Shaping a minibinder against a CdiI immunity protein

This site on a CdiI immunity protein domain-containing protein poses a mixed chemical problem. Its strands display aromatic and aliphatic side chains among small serines, while the neighboring helices and loops carry several glutamates. A binder has to cover the greasy parts without stranding polar groups away from water or a partner.

The target sequence is: MGASIFFRRDETIEKPEDRLTSAFIHSSYWDALGDLLDAVFLPDYPQLHEIIKSEEGEYLKFYSFIELDKADFNHAVKLIRDYIAKQQNPTKWQQMANVVWEDVAKPYIIQDKRYQPD

The starting design is a helical minibinder of 91 residues: MSEEEKLEAAIHKVRYLFYLKMKEFLKKIEKSKSKDDKLEKKYGKYDDNPAETLKKLIELMKKRVDDSPATKKAYNNFKEFAEKKIKELEQ

In silico complex, binder last:
């Protein structure tokens, strides 16, 4: 049983489903990532949360970075990175989320046209 | 990944694309309430009724479903989701 993360869409590709850059991961790791997204965004950035982890995405088994404009994309990436860096003693659940971010998401994120490292 | 996981991932991709089309469609309906003339000409009398708009979208997307197993499953899952939303809107 798995769930998806959508990172970007390339409209230059003819076949619509090939336009999507995504990862398909085990649902436990996906749930752990979801809790990280809640912790990062819900306190101060609910609009970013709604774009990335929408109610519809919870039902349809996806998180998505596709609808973020360049400024919001880089802001969201920075917020996640900074949150993980500030963890003192991450729980096993937090470690599962961190693994997804570092090993699955970040390789796609750093290659994204929107990505603008500080 | 197994062949089953590859199929599941493909279903998620097609289902996401249908979801984006649905969102785009509903967003155009919502904006047209402030510019009724243009959207009424394009979508007819469905622009005042979100539930009827979703029903129309289900029909339009059905015509785009090919024989591929991934597309058929994605359409059915989208249809189930949309029908739940329609019931909420009609109650």
């Amino acid at each position: 049983m798995g769930a998806s993360i959508f990172f970007r869409r390339d409209e230059t590709i003819e076949k619509p489903e090939d336009r999507l850059t995504s990862a398909f991961i085990h649902s436990s790791y996906w749930d752990a990532l979801g809790d990280l997204l809640d912790a990062v965004f819900l306190p101060d950035y609910p609009q970013l949360h709604e774009i990335i982890k929408s109610e519809e995405g919870e039902y349809l088994k996806f998180y998505s970075f596709i609808e973020l404009d360049k400024a919001d994309f880089n802001h969201a990436v920075k917020l996640i990175r900074d949150y993980i860096a500030k963890q003192q003693n991450p729980t096993k659940w937090q470690q599962m989320a961190n693994v997804v971010w570092e090993d699955v998401a970040k390789p796609y994120i750093i290659q994204d046209k929107r990505y603008q490292p500080d | 990944m197994s062949e089953e996981e590859k199929l599941e991932a493909a279903i998620h991709k097609v289902r996401y694309l249908f979801y984006l089309k649905m969102k785009e469609f509903l967003k155009k309906i919502e904006k047209s309430k402030s510019k009724d003339d243009k959207l009424e000409k394009k979508y007819g009398k469905y622009d005042d009724n979100p539930a009827e708009t979703l029903k129309k979208l289900i029909e339009l997307m059905k015509k785009r479903v090919d024989d591929s197993p991934a597309t058929k499953k994605a359409y059915n899952n989208f249809k189930e989701f949309a029908e739940k939303k329609i019931k909420e809107l009609e109650q």

Every structure and every effect on binding described here is computed, not measured.

At the start, the binder's first helix supplies most of the interface, running from the target's F24 past F6 and F62 to E67. From the fourth helix, the binder's F81 meets the target's E56, Y59 and L60. Each step below compares a variant with the parent, meaning the best design so far, and replacements always refer to the binder.

Q: What does L20H+F81W do?

A: The pair is predicted to weaken binding. In the parent, binder L20 only grazes the target's R9 and E67, while F81 rests against the target's E56, Y59 and L60. The variant cannot be placed reliably on the target, so its contacts are unknown. The larger tryptophan may fit poorly, or the more polar histidine may be at fault. Neither is kept.

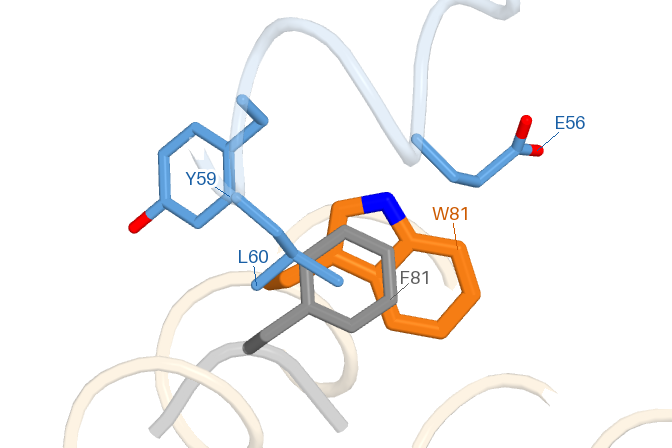
F81W beside the target's E56, Y59 and L60, with the old side chain in gray, the new one in orange and target residues in blue. Dashes in these pictures mark polar contacts in a single prediction; the description keeps to bonds found in a majority of the models.

Q: How does H12K fare?

A: Predicted affinity is far lower. H12, on the first helix, nestles among the target's A3, S4, F24 and K61 and hydrogen bonds to S4. With lysine, no dependable binding arrangement emerges. Plausibly, a long, positively charged side chain is costly to enclose next to the target's own K61. The parent stays.

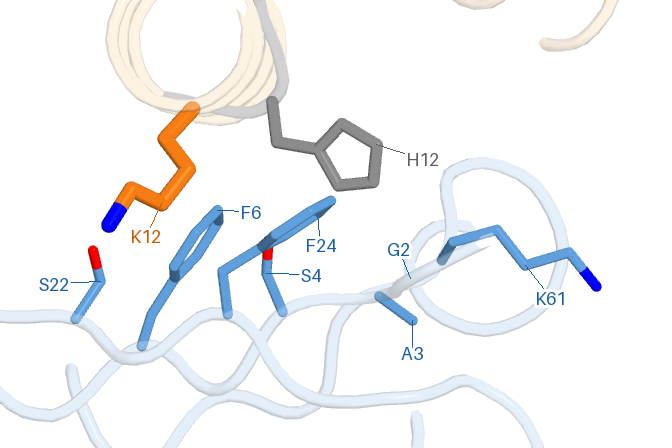
H12K among target residues including A3, S4, F24 and K61.

Q: What comes of R15Q+E40N?

A: This variant is predicted to bind better, and it becomes the parent. Like the arginine, Q15 on the first helix touches the target's L60 and hydrogen bonds to its backbone. Position 40, on the second helix, has no lasting target contact in either form.

Elsewhere, binder K13 now meets target F6, binder M22 meets target E56, and binder K85 forms a salt bridge with target E55. Binder L17 leaves target E17, and binder Y19 and F81 leave target L60. The interface seems to resettle, though this step alone cannot say which replacement is responsible.

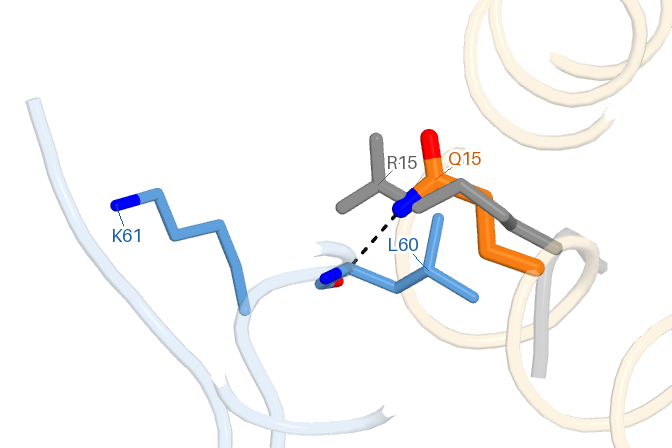
R15Q next to the target's L60 and K61.

Q: What is the effect of T53A?

A: It is expected to enhance affinity greatly, and it is carried forward. Position 53 lies on the third helix, where neither threonine nor alanine consistently touches the target. New packing appears between binder K23 and target E67, and between binder F81 and target E55. Alanine suits helices better than the branched threonine does, so it may steady the fold, but the contacts alone do not explain so large a gain.

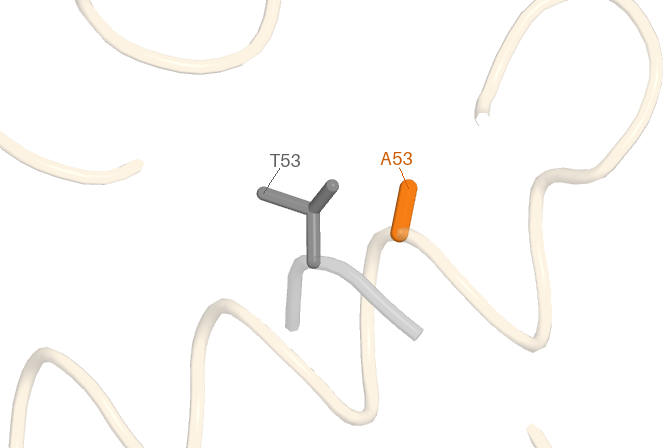
T53A, with no target residue near enough to be drawn.

Q: What happens with K84E?

A: Predicted affinity is about the same. K84, on the fourth helix, has no regular partner on the target, and glutamate merely brushes the target's Y59. Binder K23 also loses its packing against target E67. The position is probably too peripheral for a charge reversal to matter much, and lysine stays.

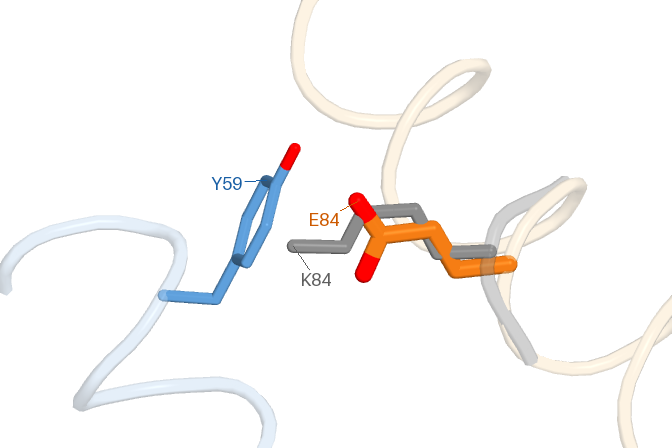
K84E near the target's Y59.

Q: How does E8M compare with the parent?

A: It is predicted to bind about equally well and is not adopted. E8, on the first helix, touches the target's M1 and F24 and hydrogen bonds to the backbone of target G2. Methionine keeps only the F24 contact. Either the hydrogen bond is worth little, or a greasier neighbor for the ring makes up for it.

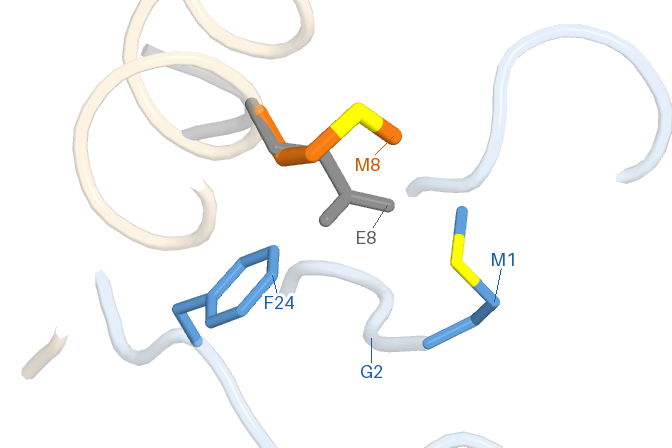
E8M with the target's M1, G2 and F24.

Q: What about K13F+F78Y?

A: Together they are expected to leave affinity essentially unchanged. On the first helix, F13 covers the same target residues as the lysine, F6 and L20. On the fourth, Y78 settles against the target's L60, which the phenylalanine hardly reaches. However, binder L17 loses target P16 and L20, and binder K23 no longer packs against target E67. Gains and losses may cancel, and the parent stands.

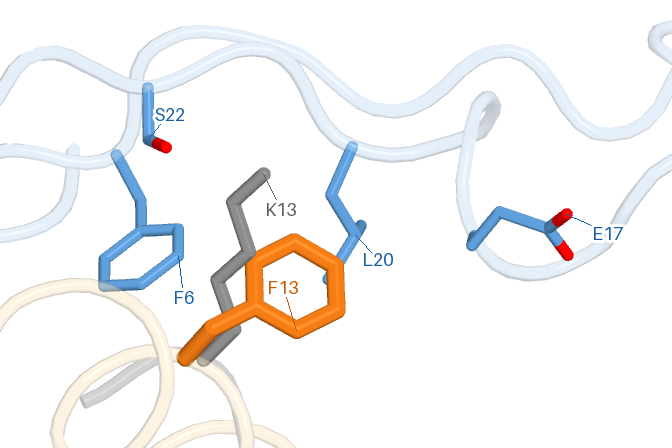
K13F facing the target's F6, E17, L20 and S22.

Q: What does E5N do?

A: Predicted binding holds level. Near the beginning of the first helix, glutamate and asparagine both lie against the target's F24, which suggests that this contact does not need a negative charge. The parent keeps E5.

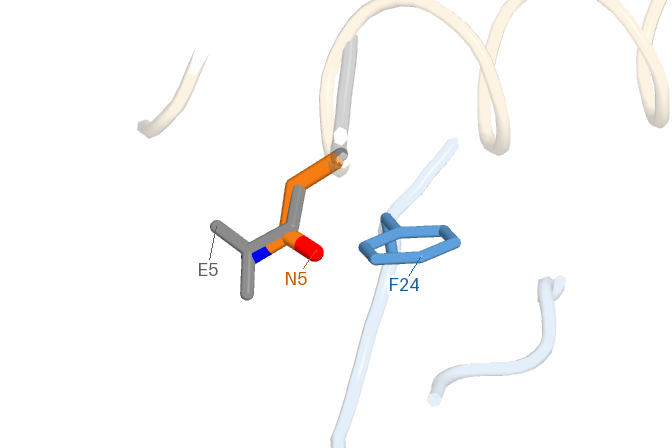
E5N beside the target's F24.

Q: How does K23Y turn out?

A: It is predicted to weaken binding sharply. K23, further along the first helix, lies against the target's E67 and forms a salt bridge with it. Tyrosine finds no stable contact, and binder Y16 also loses its packing with target S64. A neutral ring apparently cannot stand in for a flexible cation facing a carboxylate, so lysine remains.

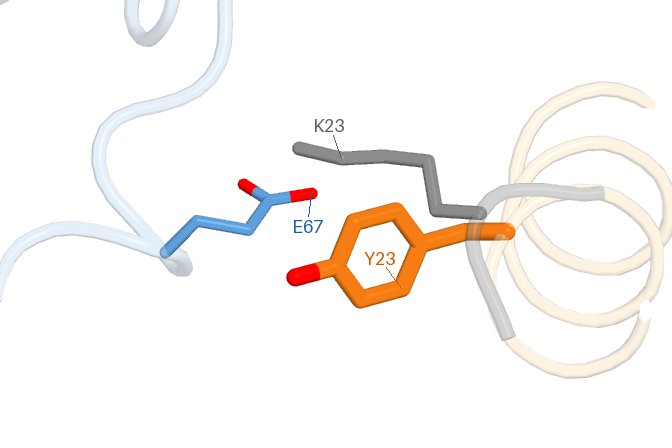
K23Y and the target's E67.

Q: What follows from M61L?

A: Predicted affinity is higher, and this variant is the new parent. Neither side chain at this third-helix position stays in touch with the target, so the contacts offer no explanation. Leucine is less flexible than methionine and might firm up the binder's own packing.

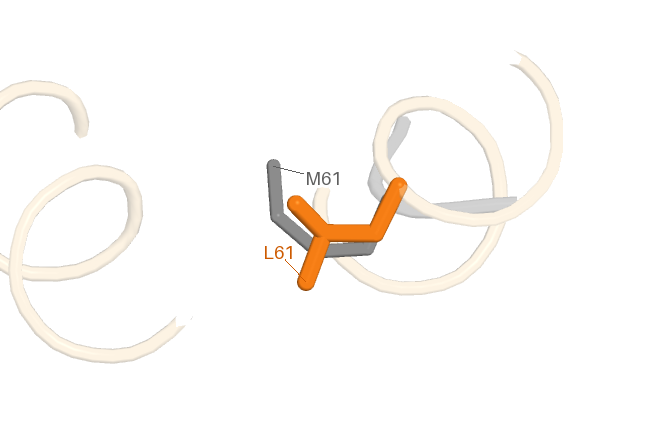
M61L, with no target residue within drawing distance.

Q: What is the result of K85R?

A: No clear change in affinity is predicted. K85, on the fourth helix, both packs against the target's E55 and pairs with its charge. Arginine forms salt bridges with the target's E55 and E56 but gives up the packing. An added ion pair may bring little where water competes for the charges. The replacement is set aside.

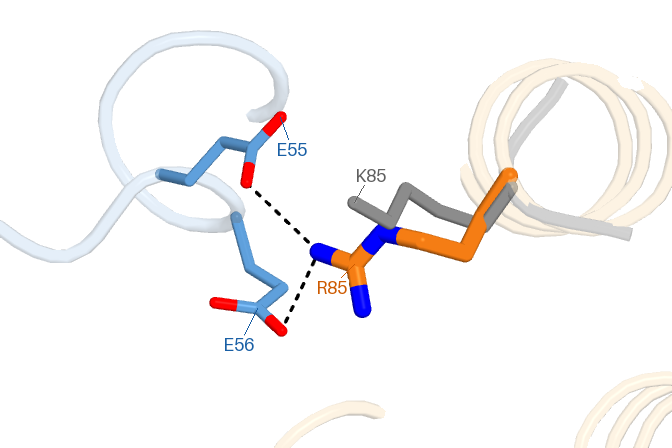
K85R opposite the target's E55 and E56.

Q: How does E8F+F81D fare?

A: The variant is predicted to bind far worse, with no trustworthy placement on the target. In the parent, E8 contacts the target's F24 and the backbone of its G2, while F81 lies over the target's E55, E56 and Y59. Aspartate would put a negative charge beside those glutamates, making it a reasonable suspect. Yet phenylalanine at position 8 adds bulk and cannot make the side-chain hydrogen bond, so the blame cannot be assigned. Both are dropped.

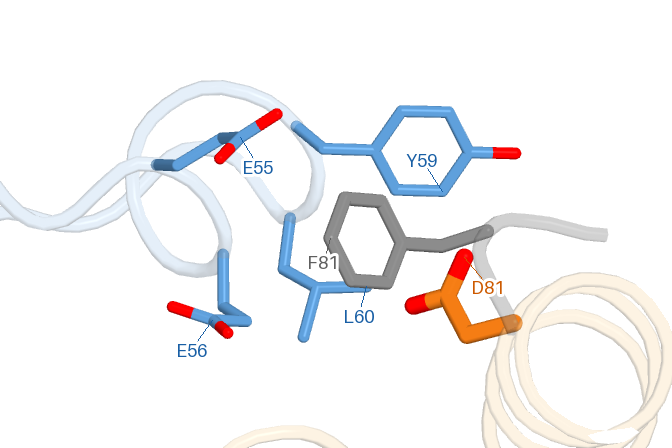
F81D with the target's E55, E56, Y59 and L60.

Q: What happens with H12Q?

A: Affinity is expected to stay about where it is. Glutamine preserves the histidine's contacts with the target's A3, S4, F24 and K61, including the hydrogen bond to S4. It also hydrogen bonds to the backbone of target G2 and S4. A neutral polar side chain of similar reach seems to be a fair substitute, but with no clear gain, H12 stays.

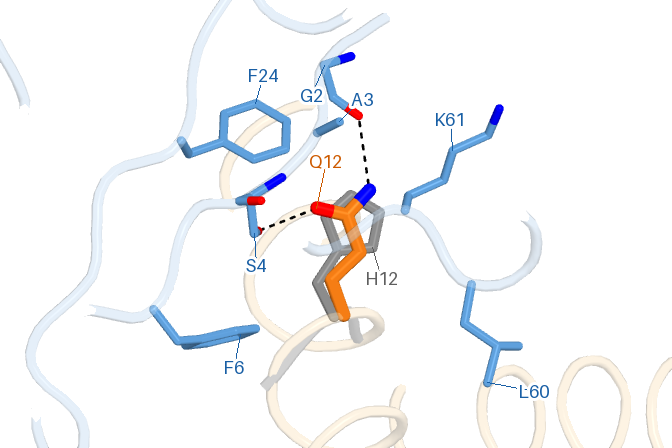
H12Q among target residues including G2, A3, S4, F24 and K61.

Q: What does H12K do in the current parent?

A: It is again expected to reduce affinity severely. Histidine still sits among the target's A3, S4, F24 and K61, whereas the lysine variant has no convincing bound position and is discarded. Since the flexible glutamine is tolerated, lysine's charge or extra length is the likelier problem than loss of the ring.

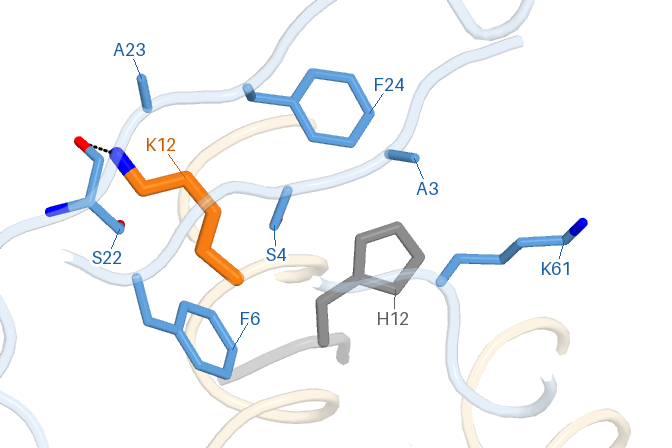
H12K with nearby target residues including S4, F6, F24 and K61.

Q: And H12S?

A: Predicted affinity is lower, so histidine is retained. Serine still hydrogen bonds to the target's S4 but loses the packing around it. Binder M1 and E5 also part from target F24, and binder E8 loses its bond to target G2. Further along, binder L17 gains target E17, and binder Y19 touches and hydrogen bonds to target E67. Position 12 apparently needs to fill its space as well as offer a polar group.

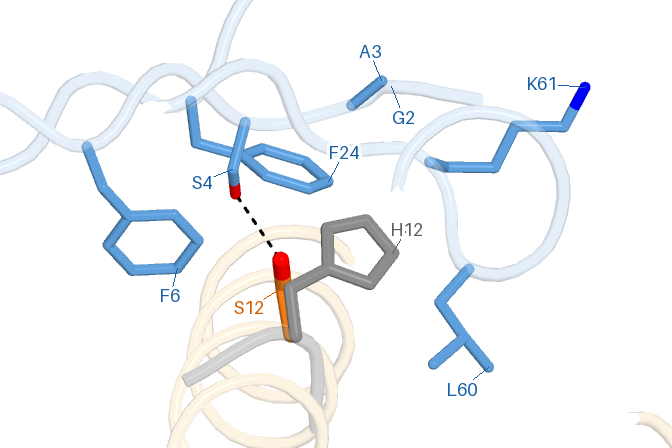
H12S near target residues including G2, A3, S4, F24 and K61.

Q: What is the effect of Q15R?

A: Restoring arginine is predicted to weaken binding. Both side chains touch the target's L60 and hydrogen bond to its backbone. Binder Y19 and F81 regain that leucine, but binder H12 loses packing with target A3 and S4, and binder E5 leaves target F24. The longer, charged arginine may disturb how the early part of the helix sits. Because N40 is unchanged, this step shows that the predictions favor Q15 in its own right, and it stays.

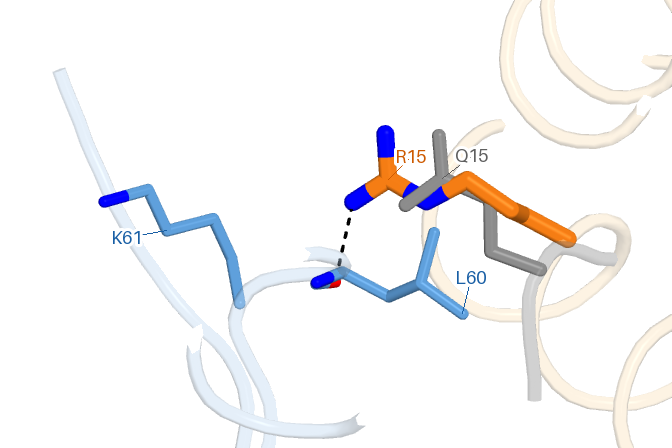
Q15R alongside the target's L60 and K61.

Q: How does E5F compare?

A: It is predicted to bind much worse and is not kept. Phenylalanine touches the target's F24, as glutamate does. But binder M1 loses that ring and binder H12 loses packing with target A3 and S4, while binder L17 picks up target E17. Given that asparagine is tolerated here, the likely trouble is a bulky ring crowding its neighbors.

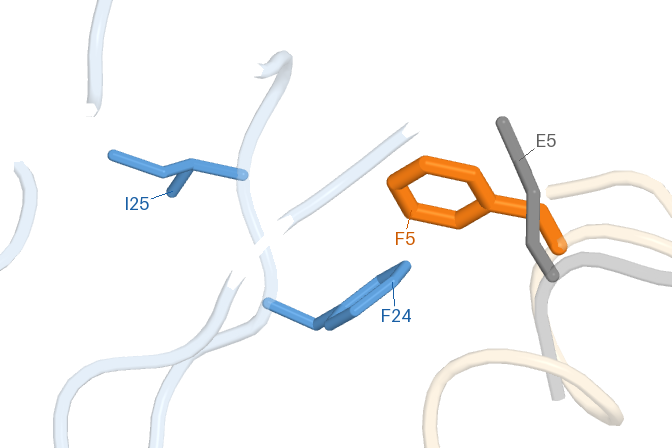
E5F beside the target's F24 and I25.

Q: What comes of Y16V?

A: A large drop in affinity is predicted. Y16, midway along the first helix, contacts the target's F6, L20, F62, S64 and I66 and hydrogen bonds to S64. Valine reaches only F6, L20 and F62, and the binder shifts on the target. The binder's L20 now meets the target's L20, but binder M1 and E5 lose target F24, and binder K13 loses target L20. Tyrosine's reach and hydroxyl probably hold the helix in register, and it is retained.

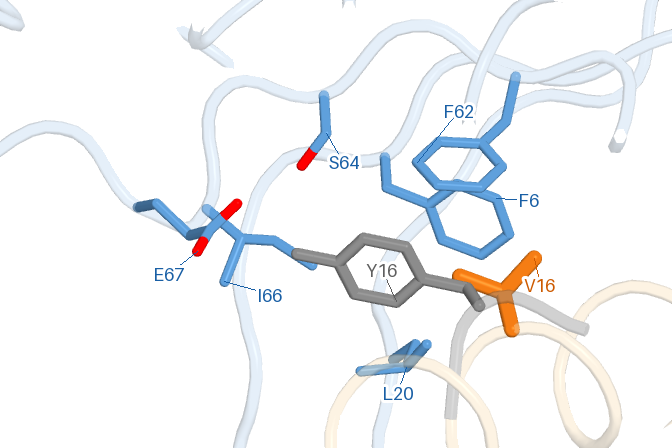
Y16V among the target's F6, L20, F62, S64, I66 and E67.

The best design in the series carries R15Q+E40N+T53A+M61L. It is predicted to bind far better than the start, with a confidently modelled interface.

Its sequence is: MSEEEKLEAAIHKVQYLFYLKMKEFLKKIEKSKSKDDKLNKKYGKYDDNPAEALKKLIELLKKRVDDSPATKKAYNNFKEFAEKKIKELEQ

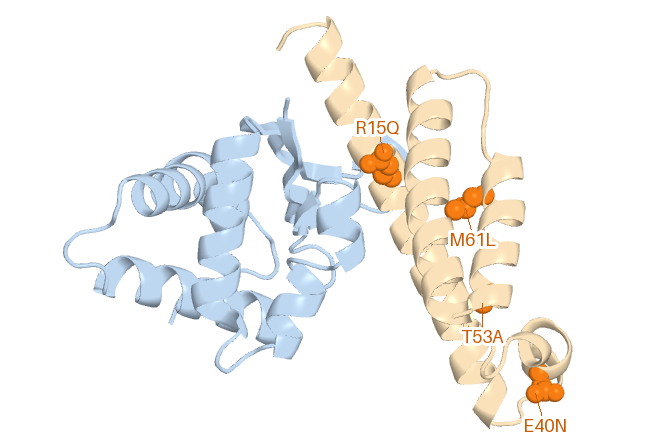
The whole final complex, with the target in pale blue, the binder in pale orange and side chains that differ from the start as orange spheres.

For this target, the predictions favor a helix whose central side chains combine packing with hydrogen bonding. Binder position 16 does best with tyrosine, spanning the target's hydrophobic patch and reaching its S64. Position 12 calls for a medium-sized polar residue, histidine or glutamine, beside the target's S4 and F24. Position 15 prefers glutamine to arginine at the target's L60, and position 23 favors lysine opposite the target's E67.

On the fourth helix, either lysine or arginine at position 85 suits the target's E55. Phenylalanine is the safest choice at position 81, although its alternatives appear only in paired replacements. Away from the interface, the predictions favor alanine at 53 and leucine at 61, perhaps because they support the fold.

The choices to avoid are lysine or serine at 12, a small aliphatic residue at 16, an aromatic ring at 5 or 23, and probably an acid at 81. Extra hydrophobic bulk or an extra polar bond does not by itself raise predicted affinity. The favored side chains are those that keep the first helix seated all the way from the target's F24 to its E67.